Designing a minibinder against acetolactate synthase

The target is acetolactate synthase from Paracoccaceae, possibly a single domain of it.

Target sequence: MGAAVPVPSGQAVTLQDVIWNVPGPDGMTTRFRFVAPAIAAGVDFDTAEADMIHLCEAFAVPRLTEFGPQSEQVVISLSDRALPFGDSAPDAVQFFESYRIEDGKCLWEMF

Starting binder: SMEEKLKRLQALLDKGNLDDEEQKEAMRLVKEVGVMYYKKHGKKSKKGRFEARAFFMQLLDQVVDDYIKRKAQ

Folding the sequences together gives this model.
């Protein structure tokens, strides 16, 4: 069980895994996958958005800068439970956001 | 059309173990379908945006999963 990662909403968030440097539609991306059980009970979209940009800027960017490949894009995901990668998981609640990294900031991208 | 692109994408994913050309085609189809879906459903609300993203990610992750499995060999 991973350590809690603080987010603005205060909800429980833990890192499930990081999938480094995989293909995306506009180049290589790195996936930071988090578990946030509270989203099953109705965390709203504004809250999820704020938590995910925080995870990108405070958690993902430092780790890309120090240890990771030169990915210019990050995908942050929240799931209500740990999920195998590629699992359809029709009963799971998941949120995803994609960001481009510029000067330590995460800039939202549609894909 | 989006339906035609999805049919082709599904055929590629059903085949699996995509070579470099097939992987490029699958990724292009995912992007094209994602853009079409977002324009139709995702631009109108934050809920729609998240739902369109989830639809896109469901397709993308299948292509990426195939890539990861191929590279692990």
């Amino acid at each position: 069980m991973g350590a809690a990662v603080p987010v603005p909403s205060g909800q429980a968030v833990t890192l499930q895994d990081v999938i480094w440097n995989v293909p995306g539609p506009d180049g290589m991306t790195t996936r930071f996958r988090f578990v946030a059980p509270a989203i099953a009970a109705g965390v709203d979209f504004d809250t999820a958005e704020a938590d995910m940009i925080h995870l990108c800027e405070a958690f993902a960017v430092p780790r890309l800068t120090e240890f990771g490949p030169q990915s210019e894009q990050v995908v942050i995901s929240l799931s209500d439970r740990a999920l195998p990668f590629g699992d359809s998981a029709p009963d799971a609640v998941q949120f995803f956001e994609s960001y481009r990294i510029e000067d330590g900031k995460c800039l939202w991208e549609m894909f | 059309s989006m339906e035609e692109k999805l049919k082709r994408l599904q055929a590629l994913l059903d085949k699996g173990n995509l070579d470099d050309e097939e992987q490029k085609e699958a990724m292009r189809l995912v992007k094209e379908v994602g853009v079409m879906y977002y324009k139709k459903h995702g631009k109108k609300s934050k809920k729609g945006r998240f739902e369109a993203r989830a639809f896109f990610m469901q397709l993308l992750d299948q292509v990426v999963d195939d890539y990861i499995k191929r590279k692990a060999q």

All structures and binding outcomes here are computed predictions, with no experimental measurements behind them.

Round 1. The starting binder takes p.Lys31Arg in helix 2 and p.Phe50Leu in helix 3, and predicted binding is much weaker. The new arginine keeps the lysine's contact with target Pro25 and its salt bridge to Asp26. The larger change is at binder position 50, where phenylalanine nestles among target Phe45, Met52, Phe95 and Glu97, but leucine reaches only Phe45. Underfilling this largely hydrophobic patch is the likely cost, and both mutations are discarded.

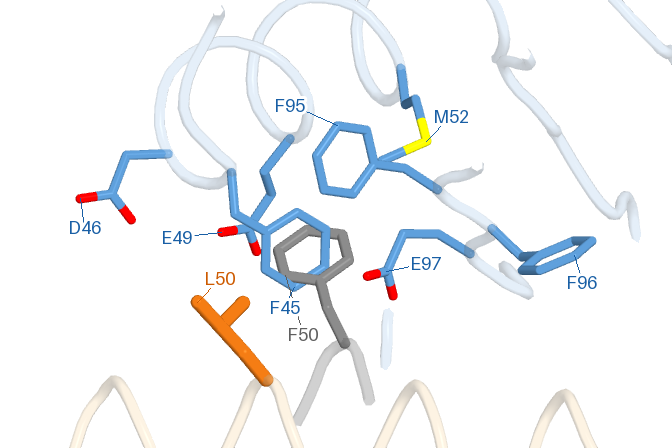
Binder p.Phe50Leu, with the old side chain in gray, the new one in orange, and target residues including Phe45, Met52 and Phe95 in blue. Each close-up shows one of several predicted models, with close polar atoms joined by dashes; some don't hold up in repeat predictions, and the text doesn't count them.

Round 2. With p.Lys31His and p.Arg49Glu, predicted binding is essentially unchanged. The histidine stays against target Pro25 but has no salt bridge to Asp26. In helix 3, binder Arg49 pairs with target Glu49 and Glu97, whereas its replacement only grazes Trp108 and Met110. These charge pairs seem dispensable, perhaps because water competes well for them. The starting design stays.

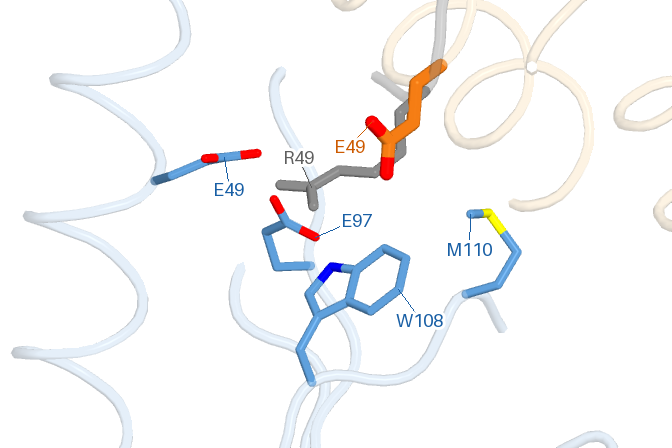
Binder p.Arg49Glu beside target Glu49, Glu97, Trp108 and Met110.

Round 3. Next come p.Lys47Thr and p.Asp61Glu, both in helix 3, and the variant performs about as well as the start in silico. Threonine touches target Phe45 as lysine does. The longer acid at binder position 61 preserves the salt bridge to target Arg31 and the contact with Phe85, and adds a hydrogen bond to the Gly86 backbone. That bond brings no evident net benefit, and neither mutation is kept.

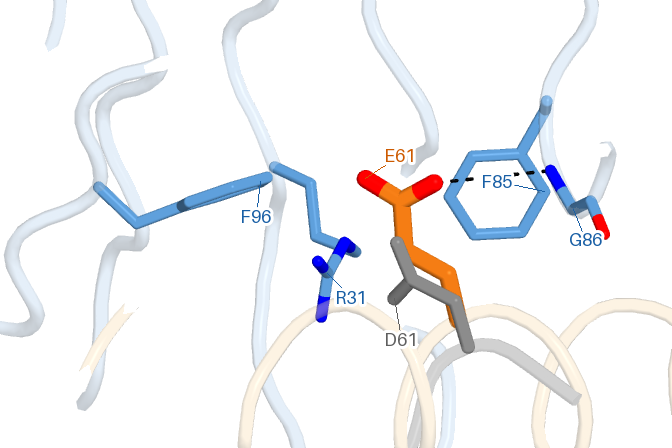
Binder p.Asp61Glu with target Arg31, Phe85 and Gly86.

Round 4. Pairing p.Lys46Arg with p.Phe56Leu in helix 3 leaves predicted binding about level. Arginine retains the positive charge and the salt bridges to target Asp46 and Glu49. Leucine still meets target Phe111, though it falls short of Pro25, which the phenylalanine ring reaches. Both changes appear tolerated, but the starting design remains the best design so far.

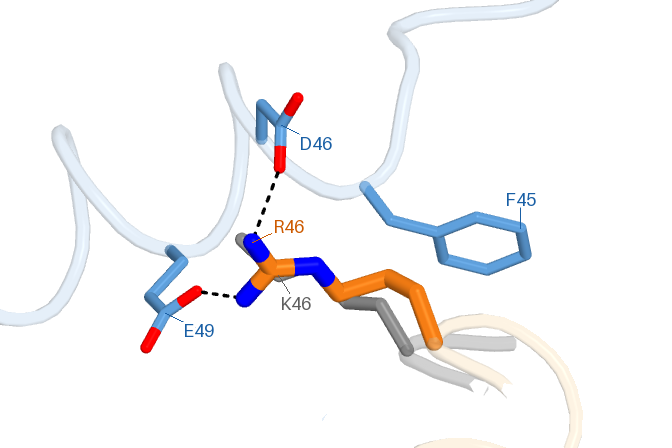
Binder p.Lys46Arg near target Phe45, Asp46 and Glu49.

Round 5. The helix 3 mutations p.Arg53Asn and p.Val64Tyr are predicted to impair binding. Binder Arg53 forms a salt bridge with target Glu97 and hydrogen bonds to the backbone of Glu109 and Met110; asparagine instead bonds to Glu97 and the Phe96 backbone. Tyrosine adds target Ile19 and Pro23 to valine's partners, Val22 and Phe85, while binder Met27 loses target Pro23 and binder Ile68 loses target Val22. The bulky ring may displace its neighbors, but the two effects cannot be separated. Both mutations are dropped.

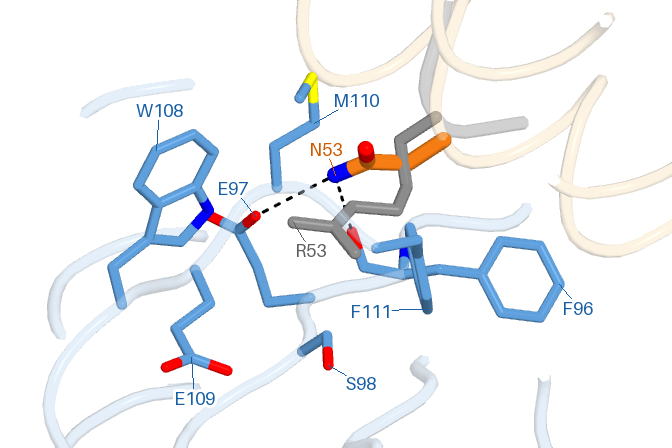
Binder p.Arg53Asn among target Phe96, Glu97, Glu109 and Met110.

Round 6. Introducing p.Asp61Asn and p.Val64Ile makes no appreciable difference to predicted binding. Asparagine replaces the salt bridge to target Arg31 with a hydrogen bond, suggesting that a neutral polar group can serve here. Isoleucine covers the same hydrophobic spot as valine, on target Val22 and Phe85. The starting sequence is retained.

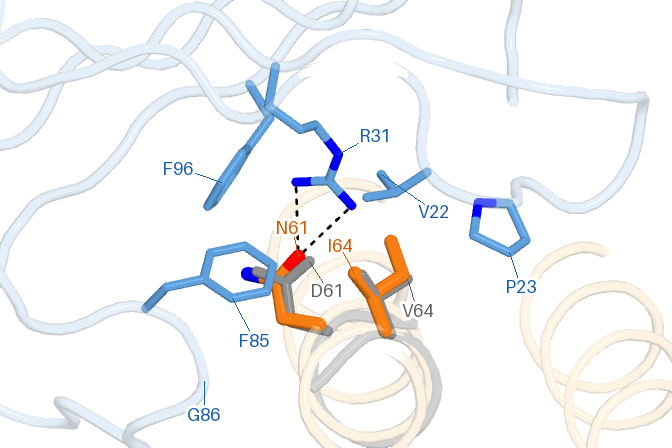
Binder p.Val64Ile and p.Asp61Asn with target Val22, Arg31 and Phe85.

Round 7. With p.Ala54Arg and p.Met57His in the middle of helix 3, predicted binding is stronger. Alanine only brushes target Phe96, while arginine lies against it and reaches the backbone of Ala89 and Ala92 with hydrogen bonds. Histidine keeps methionine's contact with target Phe96, adds Val75, and hydrogen-bonds to Arg31 and Ser98. Each new side chain combines packing with polar bonding, so either or both could account for the gain. Both are carried forward.

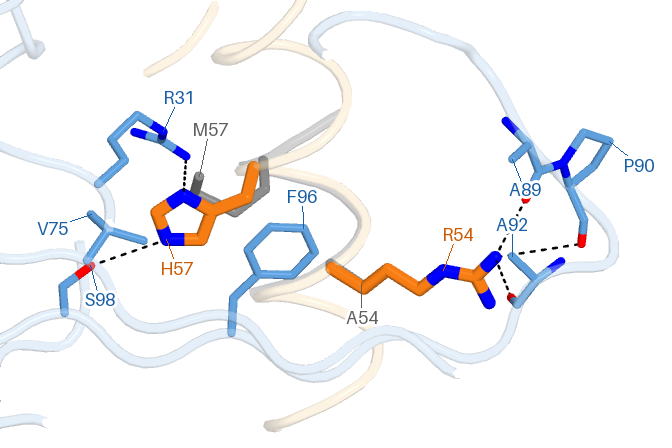
Binder p.Met57His and p.Ala54Arg amid target Arg31, Ala89, Ala92, Phe96 and Ser98.

Round 8. Adding p.Phe56Tyr and p.Asp61Asn is predicted to improve binding. Tyrosine stays on target Phe111 but leaves Pro25, and asparagine again trades the salt bridge with target Arg31 for a hydrogen bond. Nearby, binder Arg53 gains a hydrogen bond to target Ser98 and loses touch with Trp108. These shifts do not clearly explain the gain, especially as the same asparagine belongs to a neutral pair in round 6. Both mutations join the best design so far.

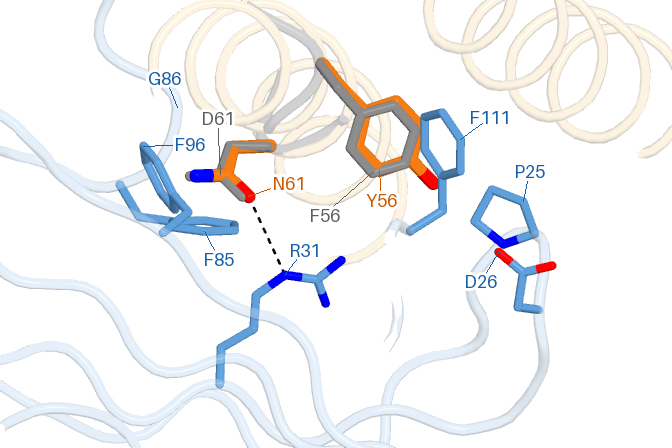
Binder p.Asp61Asn and p.Phe56Tyr with target Pro25, Arg31, Phe85 and Phe111.

Round 9. A variant carrying p.Met27Ile in helix 2 and p.Asp65Tyr in helix 3 roughly matches the best design so far in silico. Methionine runs along target Pro23, Gly24 and Pro25, while isoleucine touches just the prolines. Despite its size, tyrosine meets only the aspartate's partners, target Phe85 and Gly86. Binder Lys31 also loses its salt bridge to target Asp26, again without apparent cost. Neither mutation is adopted.

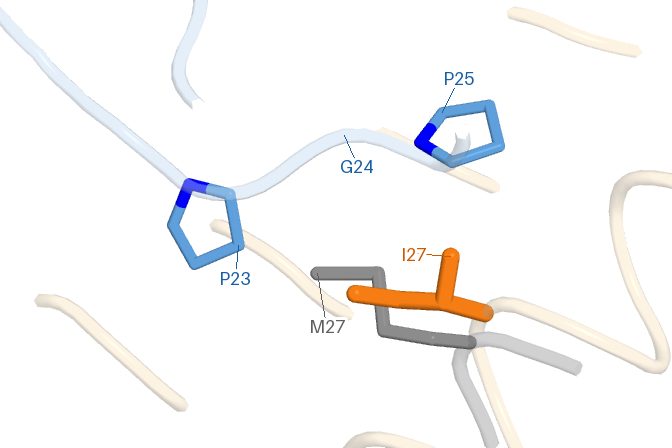
Binder p.Met27Ile alongside target Pro23, Gly24 and Pro25.

Round 10. After p.Met27Thr and p.Asn61Tyr, predicted binding is far weaker. The short threonine hardly reaches the target loop around Pro23, where methionine rests. Tyrosine spreads over target Arg31, Phe85, Gly86 and Phe96 but forfeits asparagine's hydrogen bond to Arg31. Reduced loop packing and the missing polar bond could both contribute, and the pair is rejected.

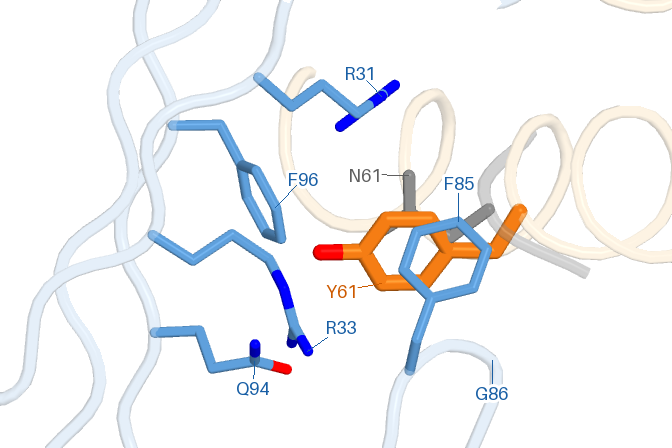
Binder p.Asn61Tyr among target Arg31, Phe85, Gly86 and Phe96.

Round 11. This time p.Asn61Tyr comes with p.Tyr67Met, near the end of helix 3, and the design underperforms by a wide margin in silico. Methionine preserves the contact with target Pro23, while binder Tyr61 again lies against target Arg31 without a hydrogen bond. Two large setbacks now share this tyrosine, which suggests that the site prefers a smaller polar side chain. The round 8 design stands.

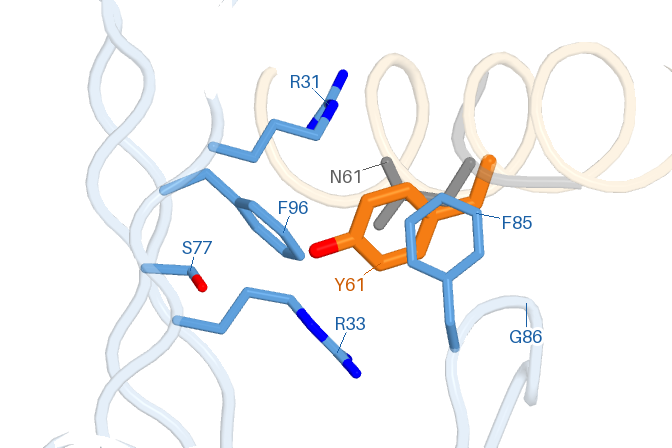
Binder p.Asn61Tyr with target Arg31, Arg33, Phe85 and Phe96.

Round 12. Together, p.Phe50Val and the reversion p.Tyr56Phe are predicted to impair binding. Valine holds on to target Phe45 and Phe95 but cannot span to Glu49, Met52 and Glu97 as the ring does. Binder Phe56 regains target Pro25. A poorly filled patch at binder position 50 would echo round 1, although undoing part of round 8 may also matter. Neither change survives.

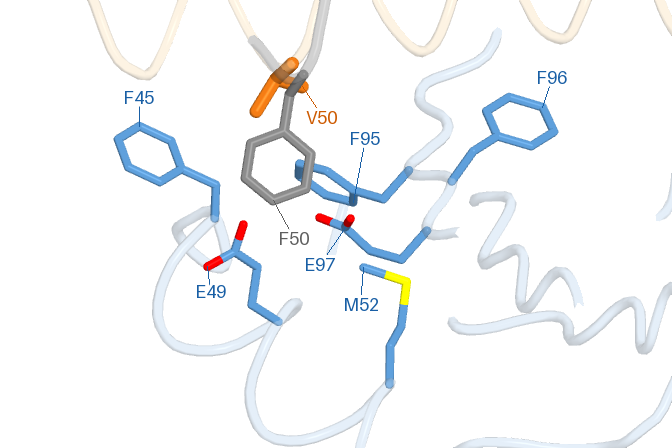
Binder p.Phe50Val facing target Phe45, Met52, Phe95 and Glu97.

Round 13. The combination of p.His57Phe and p.Asp65Asn gives weaker predicted binding. Phenylalanine touches target Glu97 and Ser98 as well as Val75 and Phe96, but its ring cannot reproduce histidine's hydrogen bond to Ser98. Asparagine keeps the aspartate's contacts with target Phe85 and Gly86. Losing the polar ring is therefore the more plausible cause, and the pair is set aside.

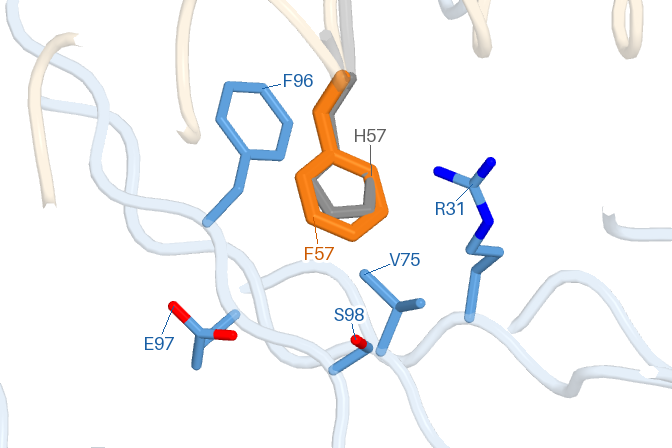
Binder p.His57Phe beside target Val75, Phe96, Glu97 and Ser98.

Round 14. With p.Arg54Glu and p.Tyr67Leu, predicted binding weakens sharply. Leucine takes over the tyrosine's contact with target Pro23. Glutamate still touches target Phe96, but arginine's bonds to the Ala89 and Ala92 backbone disappear. Backbone carbonyls need a hydrogen bond donor, which a charged glutamate lacks, and this probably explains much of the decline. Both mutations are discarded.

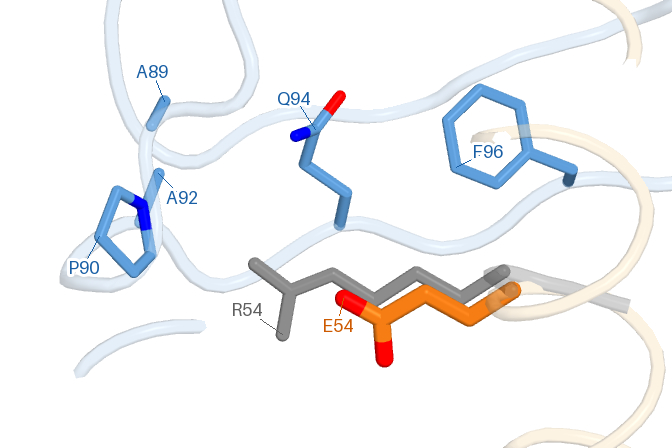
Binder p.Arg54Glu near target Ala89, Ala92 and Phe96.

Round 15. In helix 3, p.Leu60Phe and p.Asp65Glu are predicted to impair binding severely. Leucine rests on target Pro25, and the larger phenylalanine also meets Gly24 and Arg31. Glutamate keeps the existing contacts with target Phe85 and Gly86. Farther away, binder Phe50 loses target Met52 and Glu97, so the added bulk may nudge the helix out of position. The best design so far is unchanged.

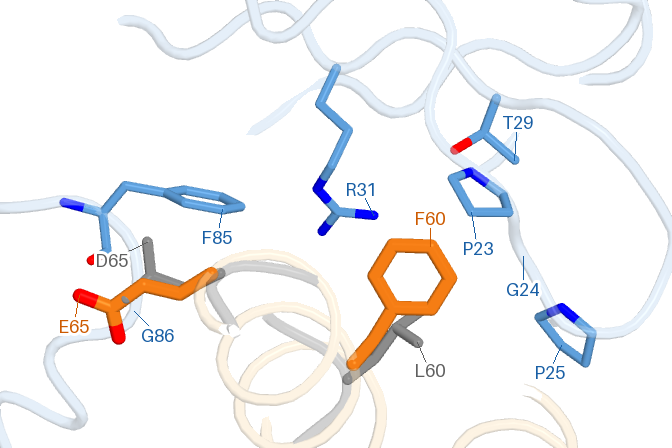
Binder p.Leu60Phe and p.Asp65Glu with target Gly24, Pro25, Arg31 and Phe85.

Round 16. A design with p.Arg53Ala and p.Gln58Val, both in helix 3, outperforms the best design so far in silico. Alanine gives up arginine's salt bridge to target Glu97 and its hydrogen bond network, and simply sits against Phe96. Valine exchanges glutamine's hydrogen bond to target Gln94 for packing against Ser88 and Phe96. Compact nonpolar groups may suit the area around Phe96 because they cost less to strip of water, though neither mutation is tested alone. Both are kept.

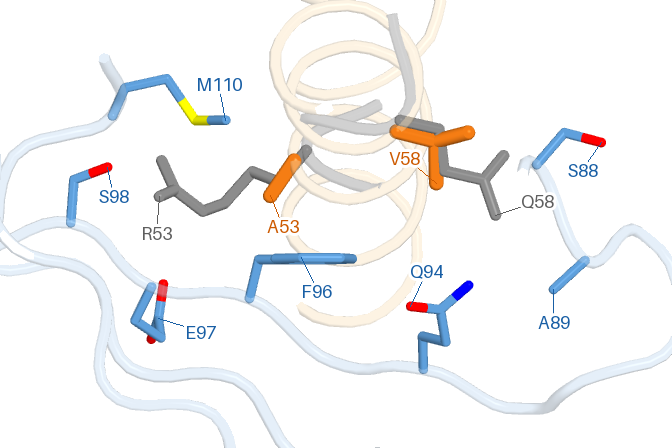
Binder p.Arg53Ala and p.Gln58Val among target Ser88, Gln94, Phe96 and Glu97.

Round 17. Combining p.Gly34Glu in helix 2 with p.Phe50Tyr makes predicted binding weaker. Glycine only skims target Phe111, whereas glutamate reaches Met110. Tyrosine keeps target Phe45 and Phe95 and picks up Met52, but loses Glu49 and Glu97. Its hydroxyl may fit poorly where the plain ring sits, or the added acid may be unwelcome on an already acidic target. Neither mutation goes forward.

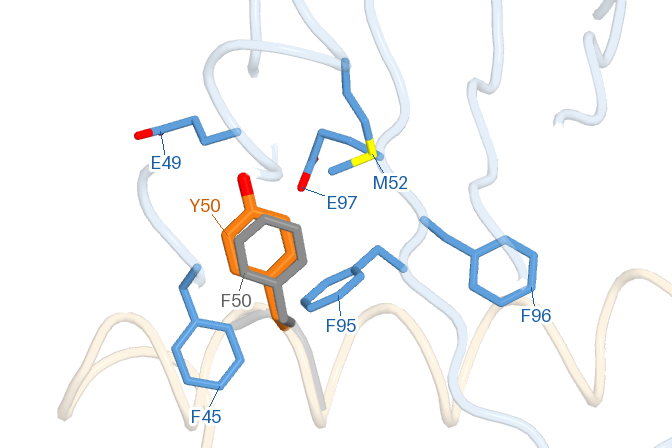
Binder p.Phe50Tyr beside target Phe45, Glu49, Met52, Phe95 and Glu97.

Round 18. The variant with p.Leu60Tyr and p.Ile68Leu underperforms in silico. Tyrosine hydrogen-bonds to the backbone of target Pro23 but leaves Pro25, and binder Met27 loses its own contact with target Pro23. Toward the end of helix 3, binder Leu68 meets target Val22 and Phe85 just as isoleucine does. As in round 15, an aromatic ring at binder position 60 seems too bulky, and the pair is dropped.

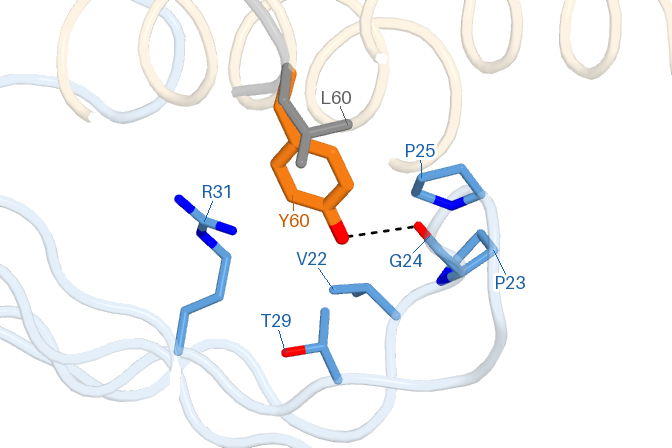
Binder p.Leu60Tyr with target Pro23, Gly24, Pro25 and Arg31.

The best design overall comes from round 16. It carries p.Arg53Ala, p.Ala54Arg, p.Phe56Tyr, p.Met57His, p.Gln58Val and p.Asp61Asn, all in helix 3. Its predicted binding is much stronger than that of the start, and its interface is modelled with confidence.

Final binder: SMEEKLKRLQALLDKGNLDDEEQKEAMRLVKEVGVMYYKKHGKKSKKGRFEAARFYHVLLNQVVDDYIKRKAQ

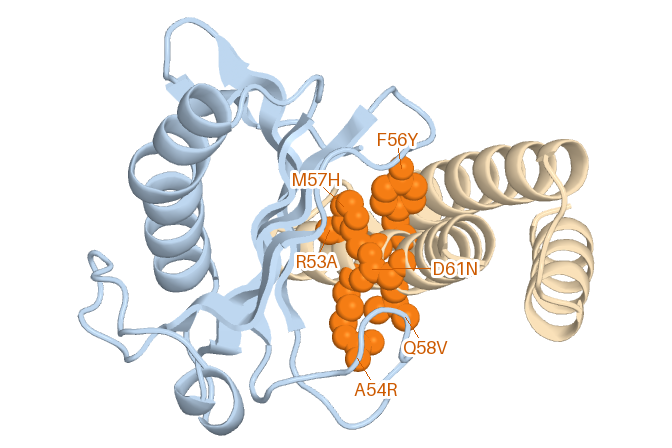
The whole final complex, with the target in pale blue, the binder in pale orange and side chains that differ from the start as orange spheres.

For this target, the predictions favor a helix that mixes close packing with well-placed hydrogen bonds. Binder position 50 does best with phenylalanine, against target Phe45 and Phe95. Around target Phe96, the favored binder residues are small nonpolar ones at 53 and 58, a long donor such as arginine at 54 to reach the target's loop backbone, and histidine at 57 to bond with target Ser98. Binder position 61 suits a modest polar side chain that accepts a hydrogen bond from target Arg31. Aliphatic binder residues at 60, 64 and 68 cover target Pro25, Val22 and Phe85, while binder Tyr56 and helix 2 cover target Phe111.

The predictions argue against shrinking or hydroxylating binder Phe50, placing an acid at 54 or a purely nonpolar ring at 57, and putting aromatic bulk at 60 or 61. They are more forgiving about salt bridges from binder positions 31, 49, 53 and 61. Because the mutations come in pairs, these preferences are inferences, but they point toward side chains whose size and hydrogen bonding match the local surface, even when a larger one would touch more of it.